Substitutions in a nanobody directed against bacterial FMN reductase

The target was a bacterial FMN reductase, with the sequence: MRLRVLGLAGSPRRRGNTELLLDQVLAGAANRGAQTEKLILADMRIGPCRECDSCSETGRCVQQDDYQLLYPRLIKAERIVLAAPIFFTGLPAQAKAFIDRCQCFWARKHVLKDPLPSTDTGVQRQGFLVSTAGGADVSFQCAIRAVKAFLETLDAQYGGELSFPGVDEKGAILNHPTALEDAFALGKSLARPGEG

The starting nanobody (VHH), numbered sequentially along its chain, was: DVQLVESGGGLVHPGGSLRLSCAASGRTFIINTMGWFRQAPGKDREFVAAIRLSDGKTYYADSVQGRFTISRDNDKNSVYLQMNSLKPEDTAVYYCAASQLFGLSSKKEDYEYWGRGTQVTVSS

Structure prediction before any mutation:
């Protein structure tokens, strides 16, 4: 069974710096035999959580939009890579809306006490953040904390981040001396089973 | 959590060599990068070298390039710093550091875990 690597492009624009990095991560994972899939959050209709609490009864969100496509993929993936730039110290609105919809996983875990099934490979779920920020001194910690909280709802371990400050203009990451190579190396690294 | 313990510091004459070790324990599977920093009296902590654990890629400060070599032993959750051609200017407390950051960084702010340090003194 091949590891499933789910790449989530969380930038509000297509082909920006973080999507370019994500493409290299997925290419690295595929180079090591992983089954990869990329979903573009900006191309999906995913509304915010409305705090209706219906998921406390079922562990599923009742809101009928494109989040329903993500739910089964989040369960099956052994590796989840969220790629998003830093907007106002944290994740962009589209990425955060997706994360908030994962309230259904929180309810499944903590209210219903209904653990997720094992992945097809039995490998421990891990998640990663790939990010850029325009300022040279920008902290990634708020985004990292949000990703850690989201992964906890899936019983997934946080595997780390690849982050680049001082990268602002669309495509600027292409001129970074090591970023694409590092992203490819991350992809190869996360395609291995085991604790890390 | 992750704990880092340095060893191998000591007193050496100029031109001599020393090998530092850093053993990681605890939740070591969360660590992607390890490195060494140093702090001379009255100065800020400065970057020495880093290594990415997954593939062994290294990065060195200009002041130590060619004289120091960082290496890893993933089976022992350890990294080493081989210091050759030591100079009095290399005198400092050397700190092991570790990060979940996958990329290599010379910024101390990018490292979450730190050892307590080991003294290296290069003196006639």
């Amino acid at each position: 069974m091949r590891l499933r690597v789910l790449g989530l492009a969380g930038s509000p624009r297509r082909r920006g710096n973080t999507e370019l990095l994500l493409d290299q991560v997925l290419a690295g994972a595929a180079n090591r035999g992983a089954q990869t899939e990329k979903l573009i959050l900006a191309d999906m209709r995913i509304g915010p959580c409305r705090e209706c609490d219906s998921c406390s009864e079922t562990g599923r969100c009742v809101q009928q939009d494109d989040y329903q496509l993500l739910y089964p993929r989040l369960i099956k993936a052994e590796r989840i890579v969220l790629a998003a730039p830093i907007f106002f110290t944290g994740l962009p609105a589209q990425a955060k809306a997706f994360i908030d919809r994962c309230q259904c996983f929180w309810a499944r875990k903590h209210v219903l006490k209904d653990p997720l099934p094992s992945t097809d490979t039995g490998v421990q779920r891990q998640g990663f953040l790939v990010s850029t920020a325009g300022g040279a001194d920008v902290s990634f910690q708020c985004a990292i904390r949000a990703v850690k909280a989201f992964l906890e709802t899936l019983d997934a371990q946080y595997g780390g981040e690849l982050s680049f400050p001082g990268v602002d203009e669309k495509g600027a990451i292409l001129n970074h001396p090591t970023a694409l190579e590092d992203a490819f190396a991350l992809g190869k690294s996360l395609a291995r089973p085991g604790e890390g | 959590d992750v704990q880092l313990v340095e060893s191998g510091g000591g007193l050496v004459h100029p031109g001599g060599s020393l090998r530092l070790s850093c053993a990681a324990s605890g939740r070591t599977f969360i660590i992607n990068t390890m490195g060494w920093f140093r702090q001379a009296p009255g100065k800020d902590r400065e970057f020495v070298a880093a290594i990415r654990l997954s593939d062994g890629k290294t990065y060195y400060a200009d002041s130590v390039q060619g004289r120091f070599t960082i290496s890893r032993d993933n089976d022992k959750n350890s990294v080493y710093l081989q210091m050759n051609s030591l100079k009095p200017e290399d005198t400092a407390v050397y700190y092991c550091a570790a990060s979940q950051l996958f990329g290599l960084s010379s910024k101390k702010e990018d490292y979450e875990y730190w050892g307590r340090g080991t003294q290296v003194t290069v003196s006639s």

All structures and binding outcomes described here were computed rather than measured.

Step 1. The substitution considered was F102V, which was predicted to worsen binding greatly relative to the starting design, the initial reference. F102, in CDR3 of the binder, made a main-chain hydrogen bond with target E161 and rested against target L162, A185, L186 and S189. The variant could not be placed reliably on the target. Valine was probably too short to cover this largely nonpolar patch between strand and helix.

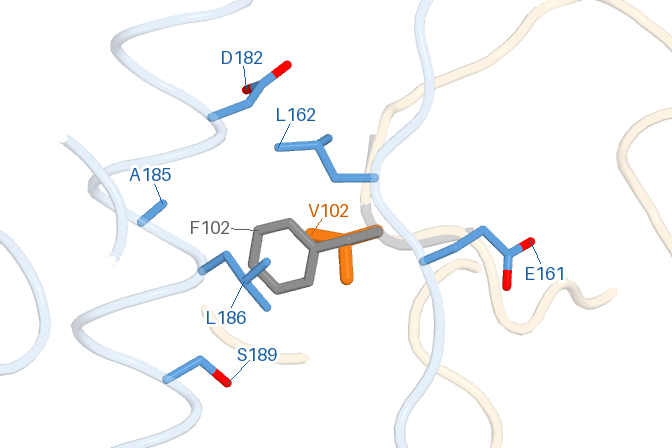
F102V superimposed on the reference pose near target E161, L162, A185, L186 and S189, with the old side chain in gray, the new one in orange and target residues in blue. Dashes in these pictures mark polar contacts in a single prediction; a bond that most other predictions lack is treated as absent in the text.

Step 2. The binder was changed by S54E/Q100H, and the predicted outcome was a steep decline in binding. In CDR2, S54 had only grazed target S189 and R192, whereas E54 lay against the former and formed a salt bridge with the latter. In CDR3, H100 kept the main-chain bond to target E161 but lost the contacts of Q100 with target Y158. The pair failed despite the added salt bridge, and neither substitution could be blamed individually.

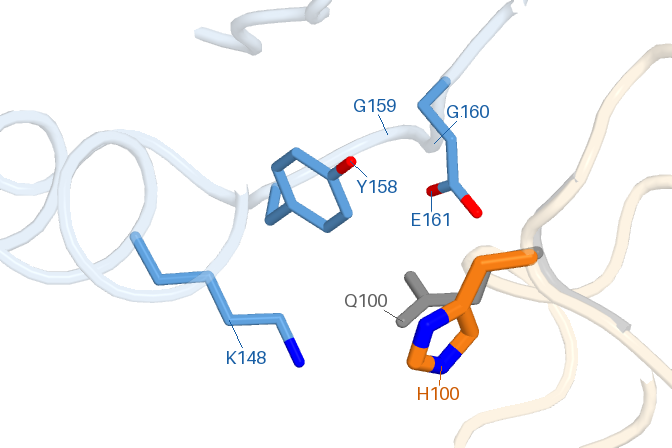
Q100H with target K148, Y158, G159, G160 and E161.

Step 3. R52I was evaluated, and the verdict was a large predicted loss. R52, in CDR2, had formed a salt bridge with target D182, and no dependable model of the complex emerged with isoleucine. A shorter, uncharged side chain presumably left that carboxylate without one of its partners.

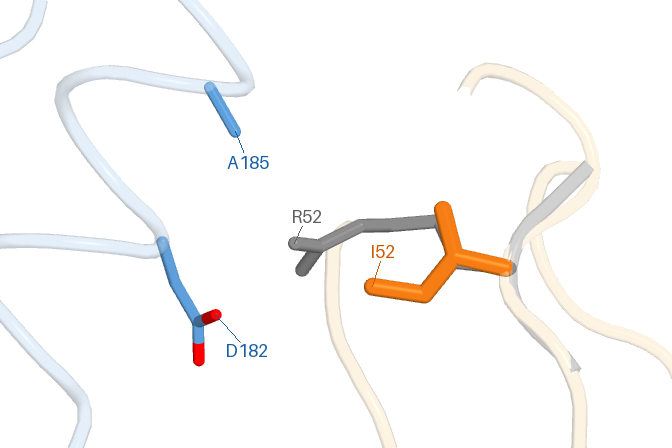
R52I superimposed on the reference pose beside target D182 and A185.

Step 4. With N32D, predicted affinity fell far below that of the reference. N32, in CDR1, had hydrogen-bonded to the backbone of target G159, whereas the variant had no well-defined binding mode. Aspartate is similar in size but cannot donate a side-chain hydrogen bond, and its charge may have been costly to bury.

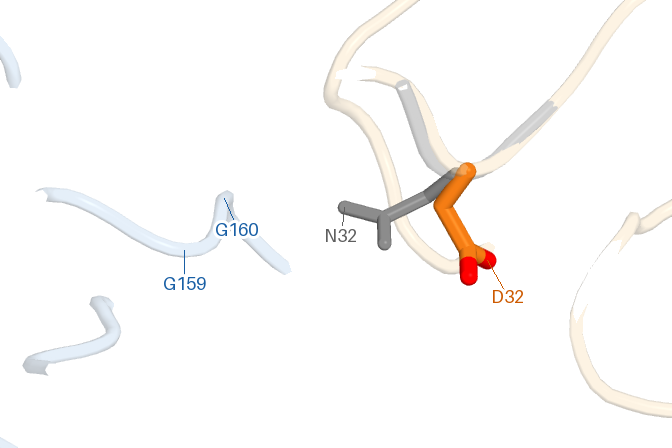
N32D superimposed on the reference pose beside target G159 and G160.

Step 5. The next pair considered, D55N/F102N, was predicted to weaken binding severely. D55, in CDR2, had only brushed target A185, while F102 had covered the patch around target L162 and L186. No reliable complex was obtained. Placing a small polar amide on that surface seemed the likelier cause, in keeping with step 1, although D55N was not tested separately.

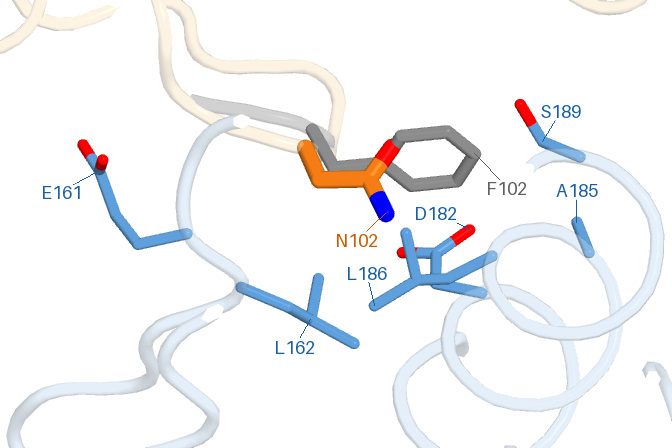
F102N superimposed on the reference pose among target L162, A185, L186 and S189.

Step 6. Introducing N32H/Q100N led to a large decline in computed binding. H32 preserved the hydrogen bond to the backbone of target G159. N100, one methylene shorter than glutamine, kept the main-chain bond to target E161 but no longer reached target Y158. The contacts did not reveal whether the bulkier ring, the shorter amide or both were responsible.

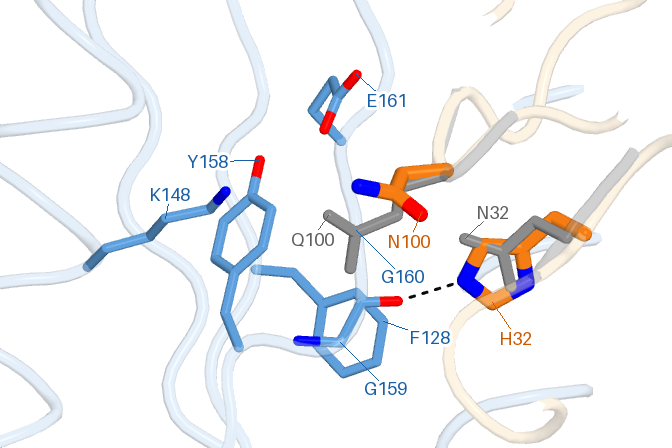
N32H/Q100N with target F128, K148, Y158, G159, G160 and E161.

Step 7. Evaluation of G103A returned a predicted gain. G103, in CDR3, had made only marginal contact with target E161 and L162, whereas alanine settled against target F164. Elsewhere, binder Q100 lost its hydrogen bond to the backbone of target Y158, and binder F102 lost contact with target S189. The new nonpolar contact, perhaps helped by a less flexible loop, apparently outweighed these losses. The G103A variant became the reference.

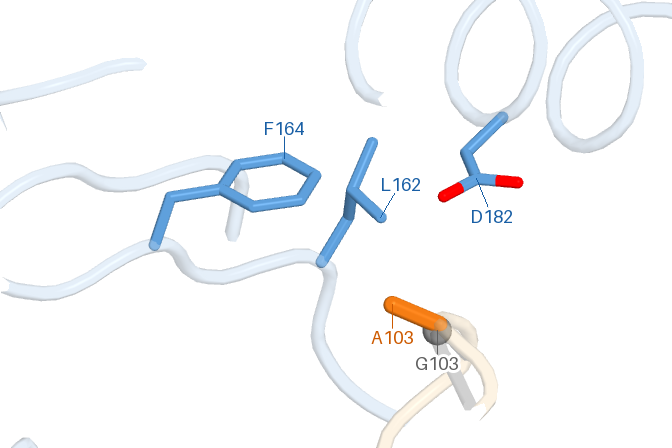
G103A with target L162, F164 and D182.

Step 8. With I30F, predicted affinity stayed at about the reference level. I30, in CDR1, had leaned on target Y158, and phenylalanine lay against target G159 instead. One packing contact seemed to have been traded for another of similar worth, and I30 was kept.

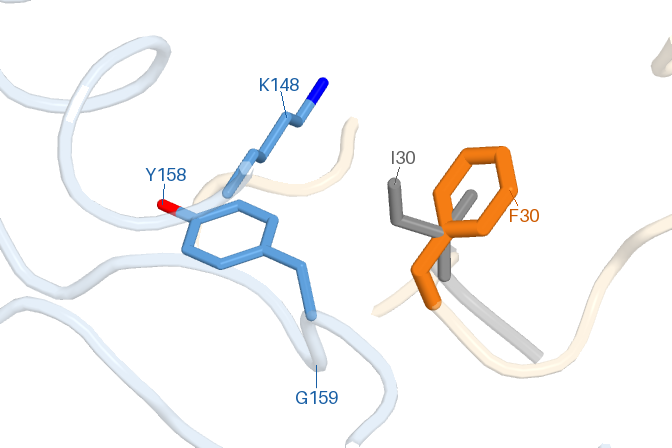
I30F with target K148, Y158 and G159.

Step 9. N32I was considered next and was expected to worsen binding greatly. The isoleucine side chain could not reproduce the hydrogen bond from N32 to the backbone of target G159, and the placement of the variant was uncertain. Together with N32D, this suggested that the position needed a hydrogen-bond donor.

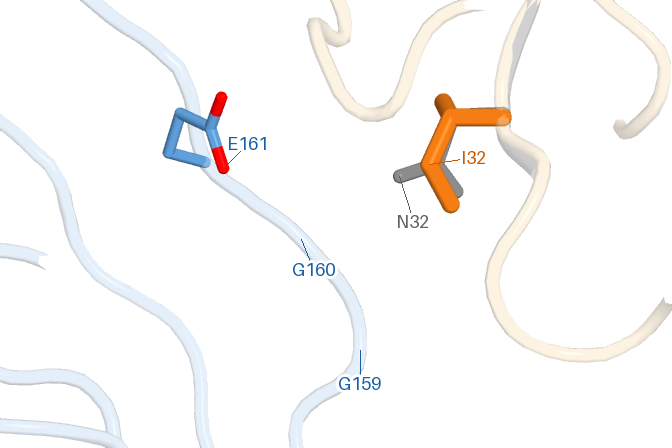
N32I superimposed on the reference pose beside target G159, G160 and E161.

Step 10. The binder received F29Y, and the outcome was a sharp decline in predicted binding. F29, in CDR1, had rested against target Q157. Tyrosine made no persistent target contact, and the nanobody shifted to a different pose. The added hydroxyl may have been poorly accommodated in the original arrangement, although the contacts did not show why.

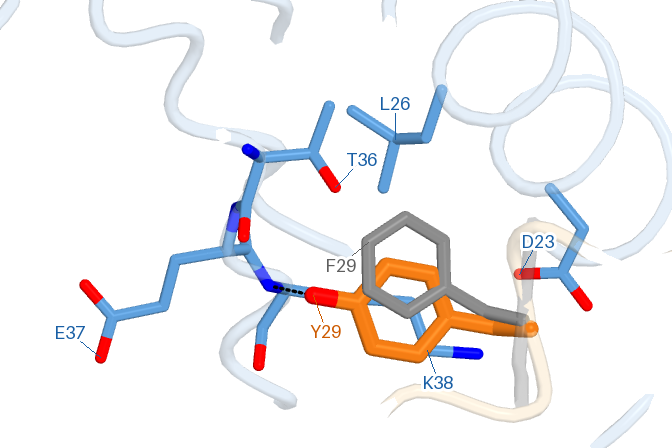
F29Y, with the earlier binder superimposed on the variant's pose, near target D23, L26, T36, E37 and K38.

Step 11. S54D was assessed, and the computed verdict was a large loss. In the reference, the backbone of S54 hydrogen-bonded to target R192. Aspartate might have seemed a natural partner for that arginine, yet no credible complex was obtained. The contacts left this unexplained, though the design carrying an acidic residue here in step 2 had also fared poorly.

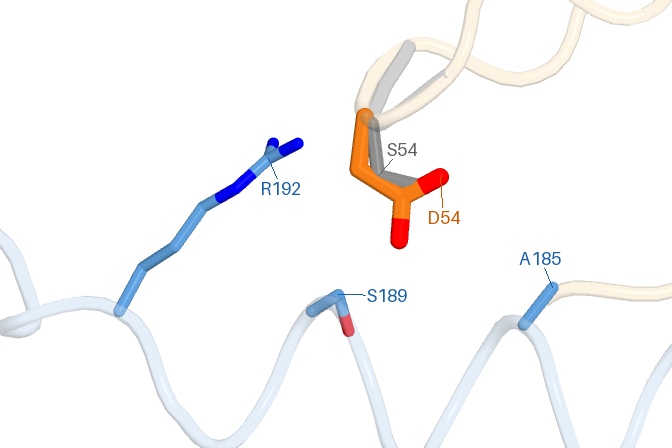
S54D superimposed on the reference pose beside target A185, S189 and R192.

Step 12. For F29G/Q100S, modelled affinity was greatly diminished versus the reference. Glycine lost the contact of F29 with target Q157. Q100 in the reference packed against target E161 and bonded to it through both main chain and side chain; serine kept the hydrogen bonds without the packing. Removal of the aromatic ring was a plausible cause, but the pair did not isolate it.

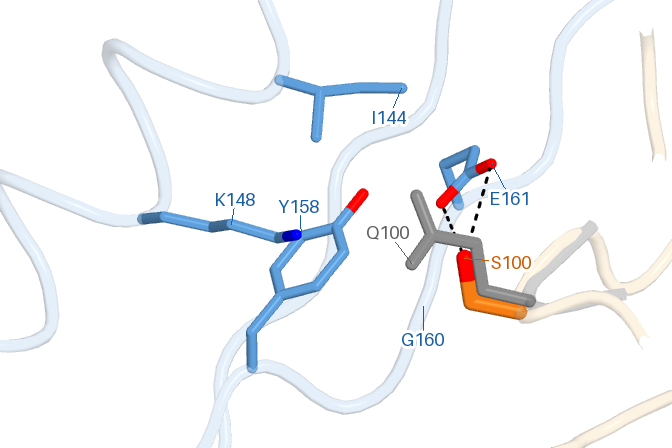
Q100S with target I144, K148, Y158, G160 and E161.

Step 13. The CDR3 pair L101V/F102Y was predicted to make binding much worse. V101 lay against target E161, as leucine had. Y102 retained the contacts of phenylalanine and added hydrogen bonds to the backbone of target A185 and L186, so no lost contact accounted for the result. Burial of the hydroxyl or the β-branching of valine may have carried a cost.

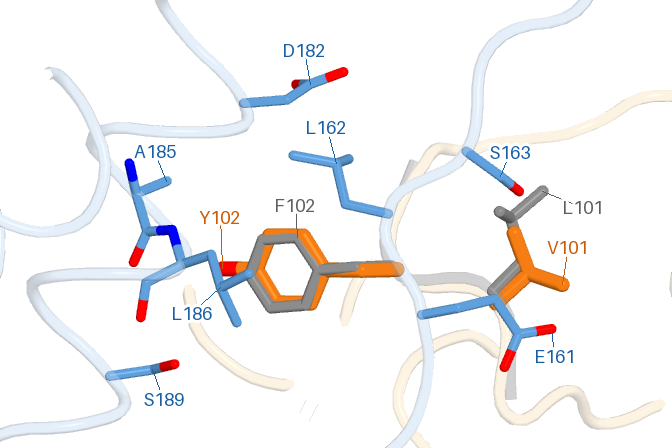
L101V/F102Y with target E161, L162, S163, A185 and L186.

Step 14. The change Q100S/L101Q was made, and the outcome was an improvement in predicted binding. S100 again gave up packing against target E161 while keeping its hydrogen bonds. Where L101 had simply rested on E161, Q101 bonded to it through its own backbone and also hydrogen-bonded to the backbone and side chain of target S163. Binder F102 regained contact with target S189. Glutamine probably suited this polar stretch of strand better than leucine, although neither substitution was tested alone. Both joined G103A in the new reference.

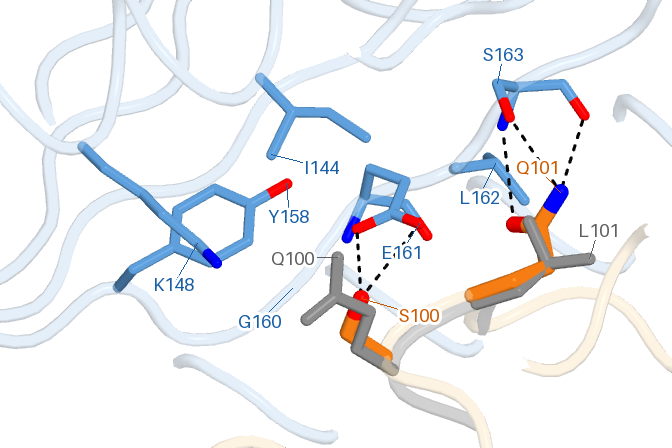
Q100S/L101Q with target Y158, G160, E161, L162 and S163.

Step 15. E112R was evaluated, and the predicted effect was neutral. E112, in CDR3, had sat near the like-charged target E161, whereas arginine lay against target Q141. Removing the apparent repulsion brought no clear benefit, possibly because solvent already screened it, and E112 was kept.

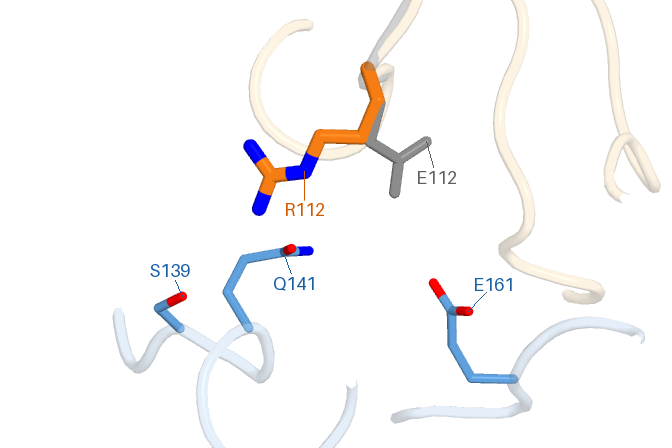
E112R with target S139, Q141 and E161.

The best design overall carried Q100S/L101Q/G103A. It was predicted to bind far better than the starting nanobody, and its interface was modelled with confidence. Its sequence was: DVQLVESGGGLVHPGGSLRLSCAASGRTFIINTMGWFRQAPGKDREFVAAIRLSDGKTYYADSVQGRFTISRDNDKNSVYLQMNSLKPEDTAVYYCAASSQFALSSKKEDYEYWGRGTQVTVSS

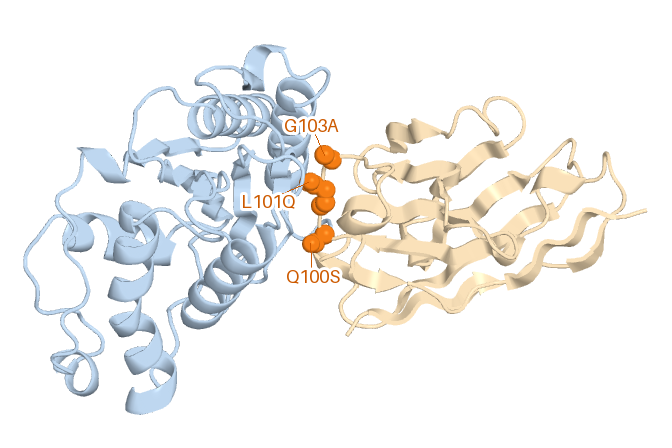
The whole final complex, with the target in pale blue, the binder in pale orange and the side chains of Q100S/L101Q/G103A as orange spheres.

Taken together, the predictions favored a binder whose CDR3 paired with the target strand from E161 to F164, with main-chain hydrogen bonds from binder positions 100 and 102 to target E161. The preferred side chains matched the polarity of their partners. Serine at 100 and glutamine at 101, introduced together, bonded to target E161 and S163. Phenylalanine at 102 covered target L162, A185, L186 and S189, and alanine at 103 met target F164. Outside CDR3, the models favored phenylalanine at 29 against target Q157, a neutral hydrogen-bond donor such as asparagine at 32 for the backbone of target G159, and a positive charge at 52 opposite target D182, which binder K57 also engaged. Binder positions 30 and 112 each tolerated the one alternative tried.

The predictions argued against shrinking binder F102, making R52 hydrophobic, placing aspartate or isoleucine at 32, adding a hydroxyl to F29 or making position 54 acidic. Designs with asparagine or tyrosine at 102, histidine or asparagine at 100, or glycine at 29 also fared poorly, though each carried a second substitution. An extra salt bridge or hydrogen bond in a model was not by itself a sign of stronger predicted binding.